Designing a nanobody against a DUF3572 domain-containing protein

A tyrosine stands out from the helical surface of the target, a DUF3572 domain-containing protein from Alphaproteobacteria, and the starting nanobody folds its CDR2 region around it.

Target sequence: MNNHQAENIAIAALQYIAAHETYFDHFLASSGMEAEQIKHAITTVDFQISILDFICLDESLLLSFCQTAEIEPAEPYKAFQYLSYHN

Starting nanobody: QVQLQESGGGSVQAGGSLTLSCAASGYPLSLANPGWFRQAPGKENEGVAAILRGGGLTTYADSVKGRFTISRDNAKDTVYLRMNSLKPEDTAIYYCASVLRDPSTGKYYTYWGQGTQVTVSS

Folding the sequences together gives this model.
Amino acid sequence: MNNHQAENIAIAALQYIAAHETYFDHFLASSGMEAEQIKHAITTVDFQISILDFICLDESLLLSFCQTAEIEPAEPYKAFQYLSYHN
Amino acid sequence: QVQLQESGGGSVQAGGSLTLSCAASGYPLSLANPGWFRQAPGKENEGVAAILRGGGLTTYADSVKGRFTISRDNAKDTVYLRMNSLKPEDTAIYYCASVLRDPSTGKYYTYWGQGTQVTVSS
Repeated sequence: MNNHQAENIAIAALQYIAAHETYFDHFLASSGMEAEQIKHAITTVDFQISILDFICLDESLLLSFCQTAEIEPAEPYKAFQYLSYHN
Repeated sequence: QVQLQESGGGSVQAGGSLTLSCAASGYPLSLANPGWFRQAPGKENEGVAAILRGGGLTTYADSVKGRFTISRDNAKDTVYLRMNSLKPEDTAIYYCASVLRDPSTGKYYTYWGQGTQVTVSS
């Protein structure tokens, strides 16, 4: 795992969540963010960590994302750990 | 306020077992994502095992899969690392770490314990 891989997984997770309005609304509510903040936040490490945290806590969401992205279910959590410890 | 304290380190012969504990204080462990790391002499810090809050999702380094088990007891605010089939290459200082979100700023912080030495002799 490296920074580029972890960032790519975080961006893909955001794209997946944003395509599903209910998850997107829930993410915004749980993070305390507003939708207009997203485009400025996407490149920040704290935002990338927050999206990976959110997706990993919902097992159904995690598994459906990983199936769609064709990655192993452990990869989003590895990305979360990588960004947290290199932040 | 946030503190992590490791215990359970020591010396064992190859093939032996050891269980590390990490006591968390200053925050509820149920809100955190704890993990174990190790640093062997002359090597960089290596992630060993981690466990996600809420769902119990775990991940392991390839070098320890099948031998090490991470677990947590939220009622005791304690994280464990059960280490079986120990090898000399497992010799390292083992650190407990925890990732916690500050709700007021949204920032994530990683807190580290002081480390506990594990020595595996052949």

Residues are numbered sequentially along each chain, not by an antibody scheme. That tyrosine is the target's Tyr77. The target's Tyr85 lies against the binder's framework and CDR3, and CDR3 also reaches the helix running from Asp46 to Asp53.

All structures and effects on binding described here are computed predictions, not laboratory measurements. Each trial mutates the incumbent, the best design so far, and is compared with it.

Trial 1. Pro34 to Arg in CDR1, with Ala97 to Leu in CDR3, is predicted to diminish binding. The binder's Pro34 only grazes the target's Tyr77, while Ala97 rests against Tyr85. The mutant has no reliable placement on the target, so its contacts cannot be read. Either larger side chain might crowd the interface.

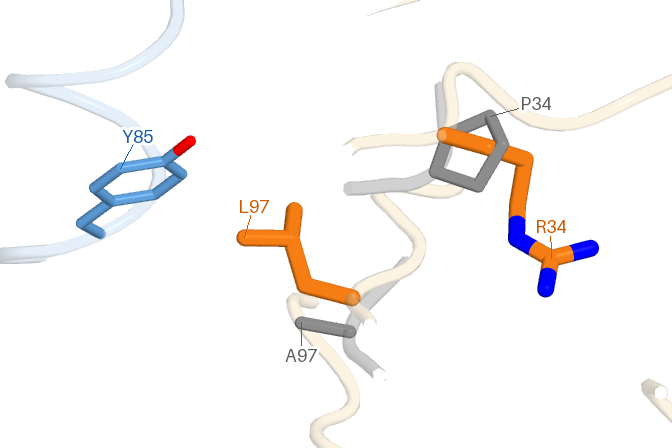
Ala97 to Leu and Pro34 to Arg with the target's Tyr85, showing old side chains in gray, new ones in orange and target residues in blue. Each close-up shows one of several predicted models, with close polar atoms joined by dashes; a bond that most other predictions lack is treated as absent in the text.

Trial 2. With Pro34 to Tyr alone, the modelled interaction gets weaker. Proline's marginal contact with the target's Tyr77 explains little, and the new complex is too uncertain to inspect. Proline restricts the backbone, so its value may lie in shaping CDR1.

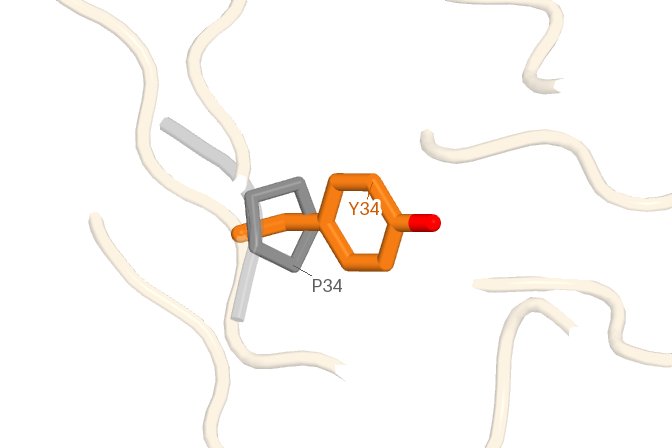
Pro34 to Tyr, with no target residue close enough to be drawn.

Trial 3. Tyr108 to Ala in CDR3 weakens predicted binding. The tyrosine lies across the target's Ile49, Ser50 and Asp53, hydrogen bonding to Asp53 and, through its backbone, to Asp46. Alanine leaves no dependable binding arrangement, probably because a methyl group covers so little of this helix.

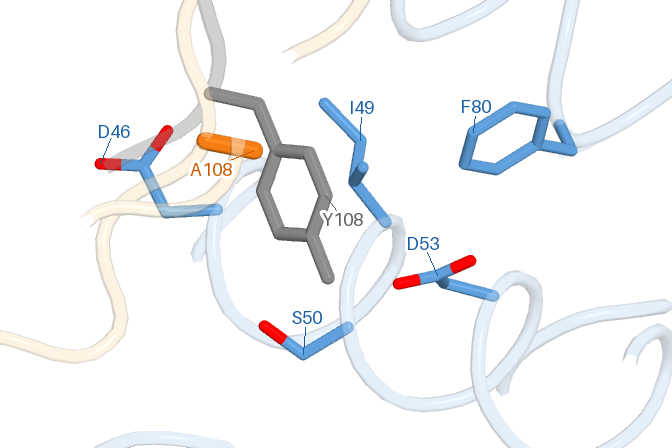
Tyr108 to Ala, with the target's Asp46, Ile49, Ser50, Asp53 and Phe80.

Trial 4. Ala50 to Arg in CDR2 is predicted to diminish binding. The alanine tucks against the target's Tyr77 and Gln81, where a long, charged side chain may find no room. That remains an inference, since the mutant cannot be placed with confidence.

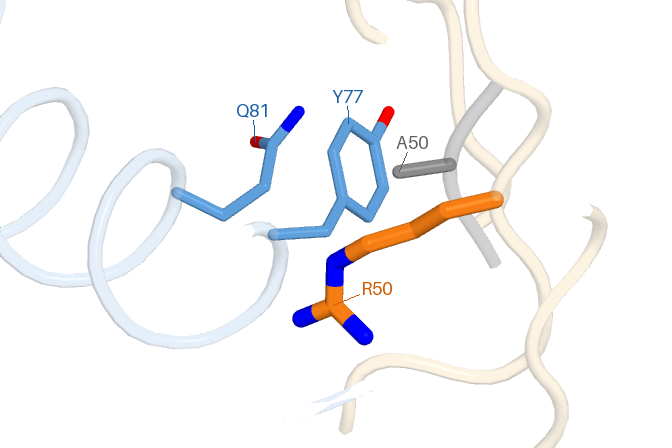
Ala50 to Arg, with the target's Tyr77 and Gln81.

Trial 5. When Val99 in CDR3 is changed to Ser, predicted binding is weaker. Valine supplies a branched, nonpolar surface to the target's Ser84 and Tyr85. Serine is smaller and prefers water or a hydrogen bond partner, which may explain why the complex becomes uncertain.

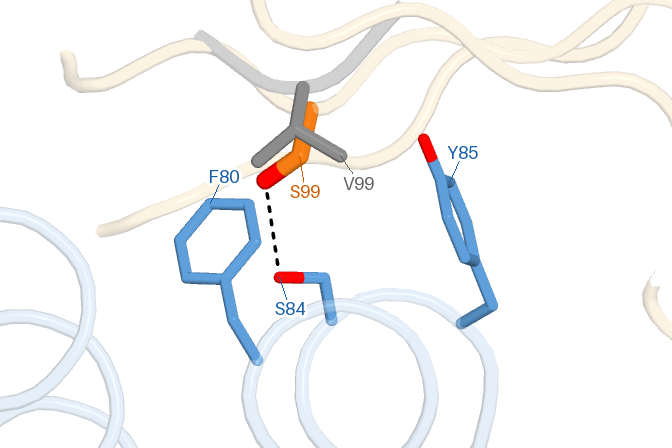
Val99 to Ser, with the target's Phe80, Ser84 and Tyr85.

Trial 6. Leu57 to Asp and Thr59 to Lys, both in CDR2, make the modelled interaction weaker. Both original residues lean on the target's Tyr77, and the mutant has no trustworthy fit. Charges may be poor substitutes for that packing, though neither mutation can be singled out.

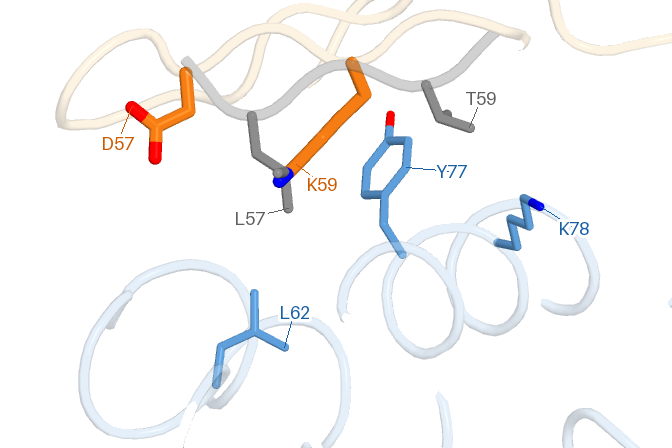
Leu57 to Asp and Thr59 to Lys, with the target's Leu62, Tyr77 and Lys78.

Trial 7. Asn33 to His in CDR1, paired with Val99 to His in CDR3, weakens predicted binding. The binder's Asn33 touches the target's Phe80, and Val99 meets Ser84 and Tyr85. With the double mutant's position unresolved, the loss cannot be assigned to either histidine.

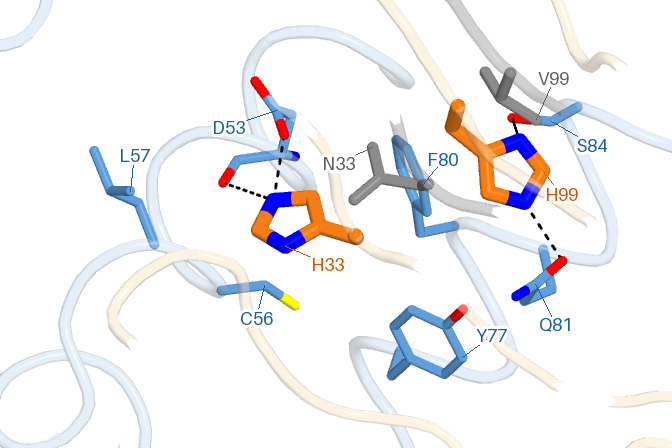
Asn33 to His and Val99 to His, with target residues including Asp53, Tyr77, Phe80 and Ser84.

Trial 8. Tyr108 to Leu is predicted to diminish binding. Leucine keeps some nonpolar bulk but lacks the flat ring that covers the target's Ile49 and Ser50 and the hydroxyl that can bond to Asp53. As with alanine, no credible complex emerges, suggesting that a nonpolar side chain alone is insufficient.

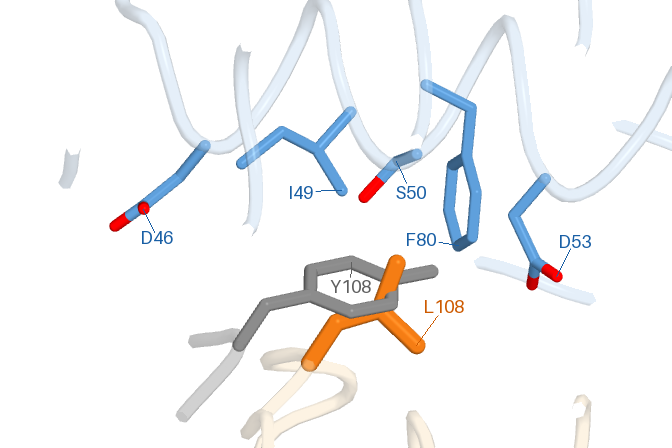
Tyr108 to Leu, with the target's Asp46, Ile49, Ser50, Asp53 and Phe80.

Trial 9. Changing the binder's Leu57 to Tyr gives weaker predicted binding. Leucine nestles against the target's Tyr77, whereas the mutant finds no well-defined position. A rigid, larger ring may fit this spot less comfortably than a flexible aliphatic side chain.

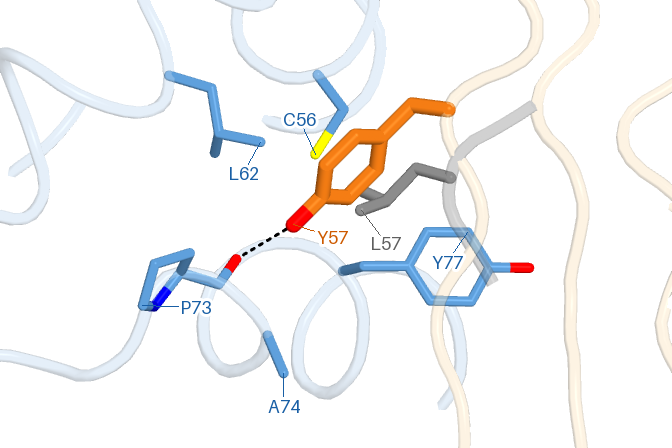
The binder's Leu57 to Tyr, with target residues including Cys56, Leu62 and Tyr77.

Trial 10. With Ile51 to Tyr and Thr59 to Glu in CDR2, the modelled interaction gets weaker. Ile51 makes a backbone hydrogen bond to the target's Tyr77, and Thr59 touches the same residue. Tyrosine could disturb that backbone, or glutamate could spoil the packing, but the prediction is too unsettled to say which.

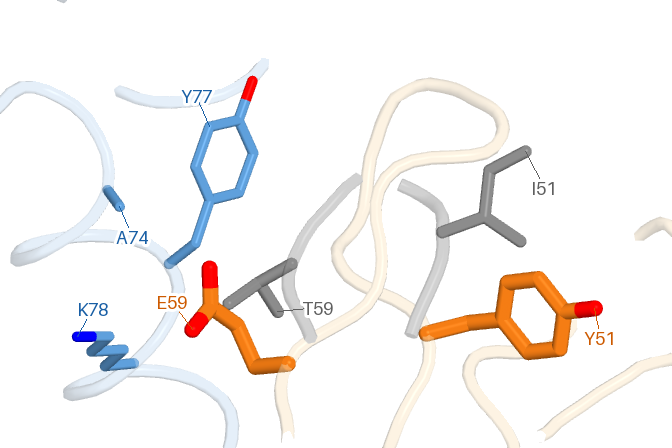
Ile51 to Tyr and Thr59 to Glu, with the target's Ala74, Tyr77 and Lys78.

Trial 11. Gly56 to Arg in CDR2, with Tyr108 to Trp in CDR3, is predicted to boost binding, and this design becomes the incumbent. Tryptophan retains the backbone bond to the target's Asp46 and the packing along Ile49, Ser50 and Asp53, and now also lies against Asp46 and Phe80. It hydrogen bonds to Ser50 instead of Asp53, which gains a bond from the binder's Asn33. The binder's Lys65 also no longer sits near the like charge of the target's Lys78. Neither glycine nor arginine at position 56 makes a lasting contact here, so the broader ring is the likelier cause, although it is not tested alone.

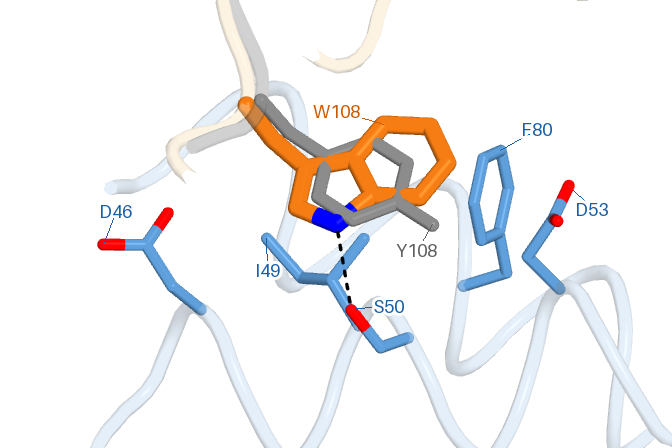
Tyr108 to Trp, with the target's Asp46, Ile49, Ser50, Asp53 and Phe80.

Trial 12. Thr110 to Trp in CDR3 makes predicted binding much weaker. Threonine hydrogen bonds to the backbone of the target's Ser84 while touching Tyr85. Tryptophan removes that hydroxyl and adds considerable bulk, and either change could account for the loss of a defined complex.

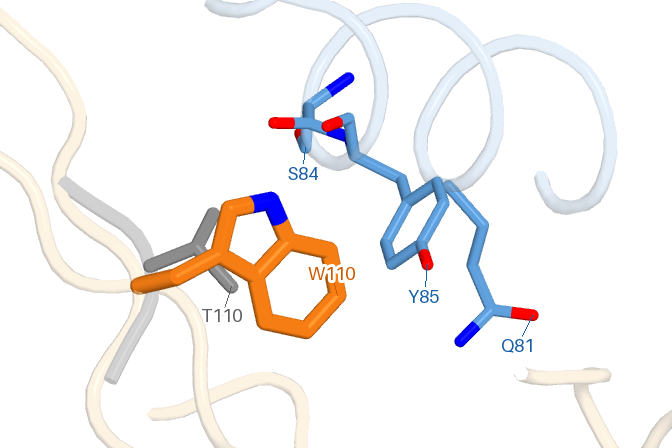
Thr110 to Trp, with the target's Gln81, Ser84 and Tyr85.

Trial 13. Gly106 to Arg in CDR3 leaves predicted binding about the same, so the incumbent stays. Glycine just brushes the target's Asp46. Arginine instead hydrogen bonds to the backbone of Gly32, and the binder's Arg101 comes against Ser31. These peripheral contacts may gain no more than it costs to restrain long, flexible side chains.

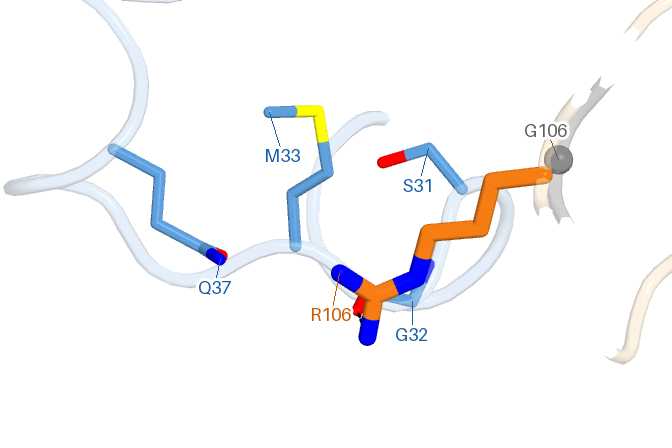
Gly106 to Arg, with the target's Ser31, Gly32, Met33 and Gln37.

Trial 14. With Asn33 to His alone, the modelled interaction gets much stronger, and the mutation is carried forward. Histidine preserves the hydrogen bond to the target's Asp53 and the contact with Phe80, while adding packing and a hydrogen bond to Tyr77. Elsewhere, the binder's Trp108 gains a backbone bond to the target's Asn87, and Ala50 loses touch with Tyr77. A ring with polar nitrogens seems well suited to a spot bordered by an acid and aromatics. This casts suspicion on His99 in trial 7, though that trial uses a different background.

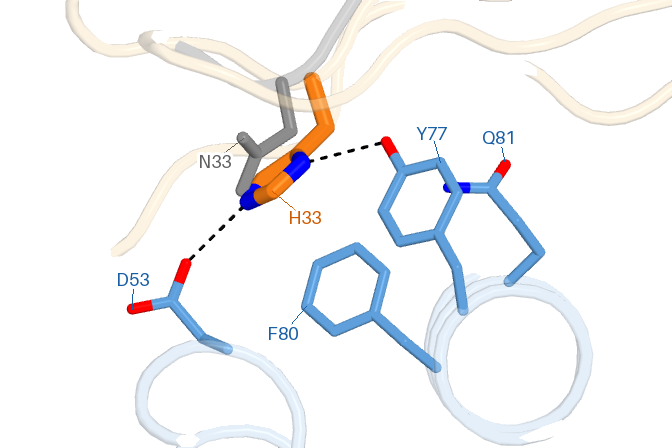
Asn33 to His, with the target's Asp53, Tyr77, Phe80 and Gln81.

Trial 15. His33 to Leu is predicted to diminish binding sharply. Leucine is of similar size but cannot make histidine's hydrogen bonds to the target's Asp53 and Tyr77, and the mutant cannot be positioned reliably. Since asparagine also bonds to Asp53, this position appears to need polarity as well as shape.

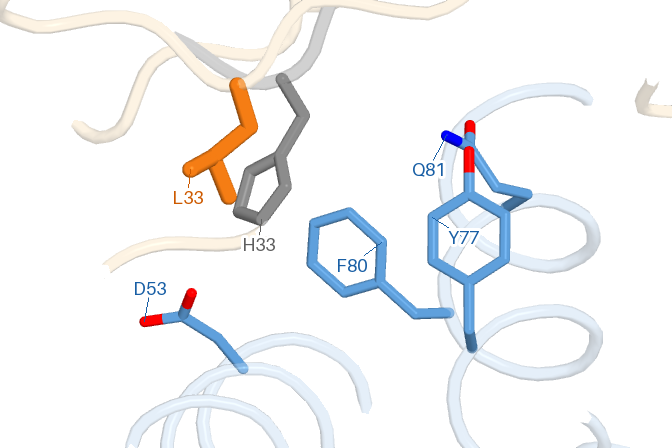
His33 to Leu, with the target's Asp53, Tyr77, Phe80 and Gln81.

Trial 16. Arg53 to Tyr in CDR2, together with Gly106 to Arg, gives far weaker predicted binding. The binder's Arg53 forms a salt bridge with the target's Asp53 and rests on the target's Leu57, while Gly106 only skims Asp46 and Ser50. No convincing complex remains. Arg106 is neutral on the previous incumbent, so losing the salt bridge is the more plausible explanation.

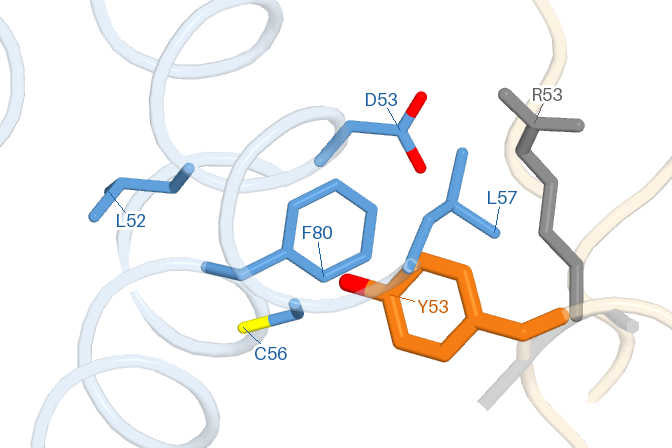
The binder's Arg53 to Tyr, with target residues including Asp53, Cys56 and Leu57.

Trial 17. His33 to Asn and Trp108 to Tyr make the modelled interaction much weaker. These reversions remove histidine's ring from between the target's Tyr77 and Phe80, and tryptophan's reach from Asp46 to Phe80. What remains is the starting design plus Arg56, and its placement is doubtful, suggesting that the arginine cannot secure the interface by itself.

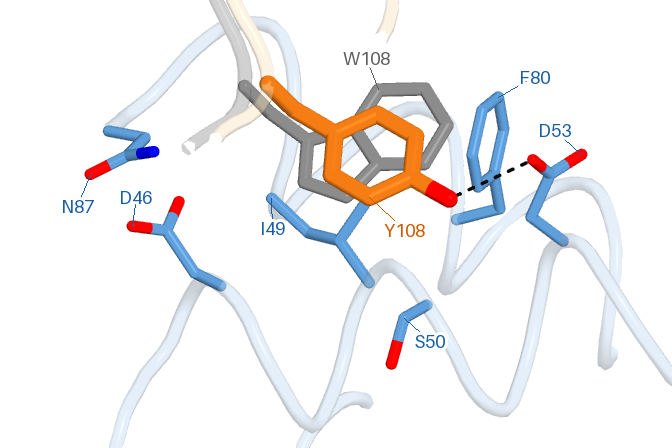
Trp108 to Tyr, with the target's Asp46, Ile49, Ser50, Asp53, Phe80 and Asn87.

Trial 18. After Ala97 to Gly, predicted binding is much weaker. Alanine's packing against the target's Tyr85 gives way to a backbone hydrogen bond, and the binder's Trp108 loses its backbone bond to the target's Asn87. The new bond apparently cannot make up for the missing methyl group, and glycine may also loosen the base of CDR3.

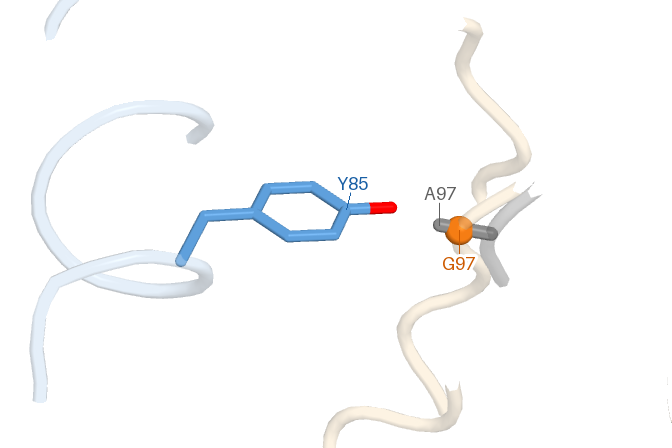
Ala97 to Gly, with the target's Tyr85.

Trial 19. Leu52 to Asn in CDR2 is predicted to boost binding, making this the new incumbent. Asparagine keeps the backbone bond and packing with the target's Tyr77 but gives up the target's Cys56 and Leu57. The binder's Leu57 now reaches the target's Cys56 and Leu62, and the binder's Arg53 settles against the target's Asp53. Meanwhile, His33 loses its contacts with Tyr77, and Ala50 parts from Gln81. The smaller residue may let CDR2 seat itself better, though this mix of gains and losses does not clearly explain the result.

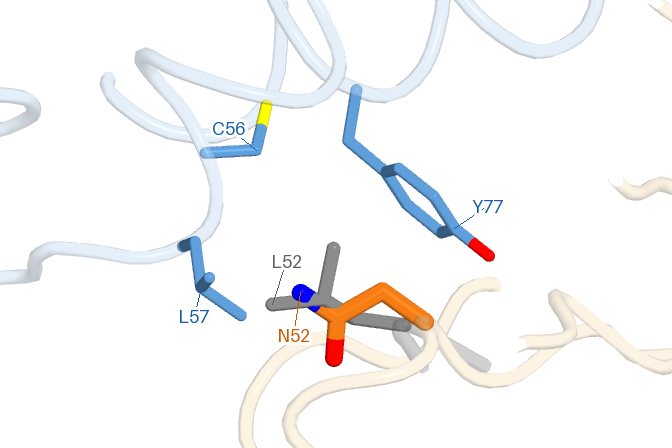
Leu52 to Asn, with the target's Cys56, Leu57 and Tyr77.

The best design overall comes from trial 19 and carries Asn33 to His, Leu52 to Asn, Gly56 to Arg and Tyr108 to Trp. Its interface is modelled with confidence, and its predicted binding is much stronger than that of the starting nanobody. In this complex, the binder's Arg56 forms a salt bridge with the target's Glu59, and Thr59 hydrogen bonds to the target's Gln81.

Final nanobody: QVQLQESGGGSVQAGGSLTLSCAASGYPLSLAHPGWFRQAPGKENEGVAAINRGGRLTTYADSVKGRFTISRDNAKDTVYLRMNSLKPEDTAIYYCASVLRDPSTGKWYTYWGQGTQVTVSS

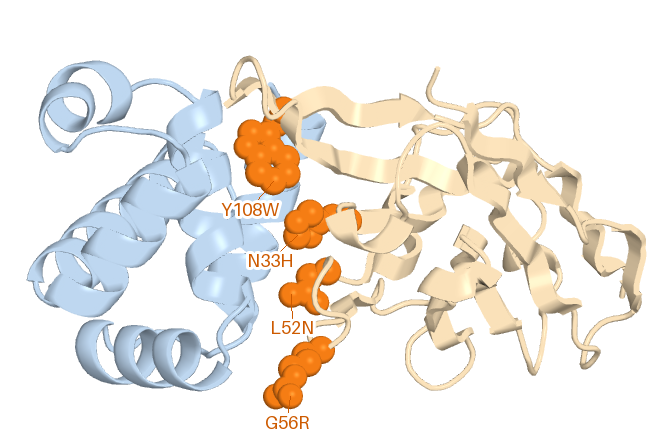
The whole final complex, with the target in pale blue, the binder in pale orange and the side chains that differ from the start as orange spheres.

Around the target's Asp53 and Phe80, the predictions favor a broad aromatic at binder position 108, a hydrogen-bonding ring at 33 and a positive charge at 53, supplied by Trp, His and Arg. Around the target's Tyr77, they favor intact CDR2 backbone bonds, Asn at 52, and modest, uncharged side chains in Ala50, Leu57 and Thr59, with Pro34 retained nearby. At the target's Ser84 and Tyr85, they favor compact packing from Ala97 and Val99 and the hydroxyl of Thr110, alongside the framework's Phe37 and Trp112.

The predictions argue against bulk at binder positions 50, 57 and 110, charges crowded around the target's Tyr77, a purely nonpolar residue at 33, and smaller side chains at 97, 99 and 108. Several of these cautions rest on paired mutations or uncertain complexes, so the direction of each effect is clearer than its cause.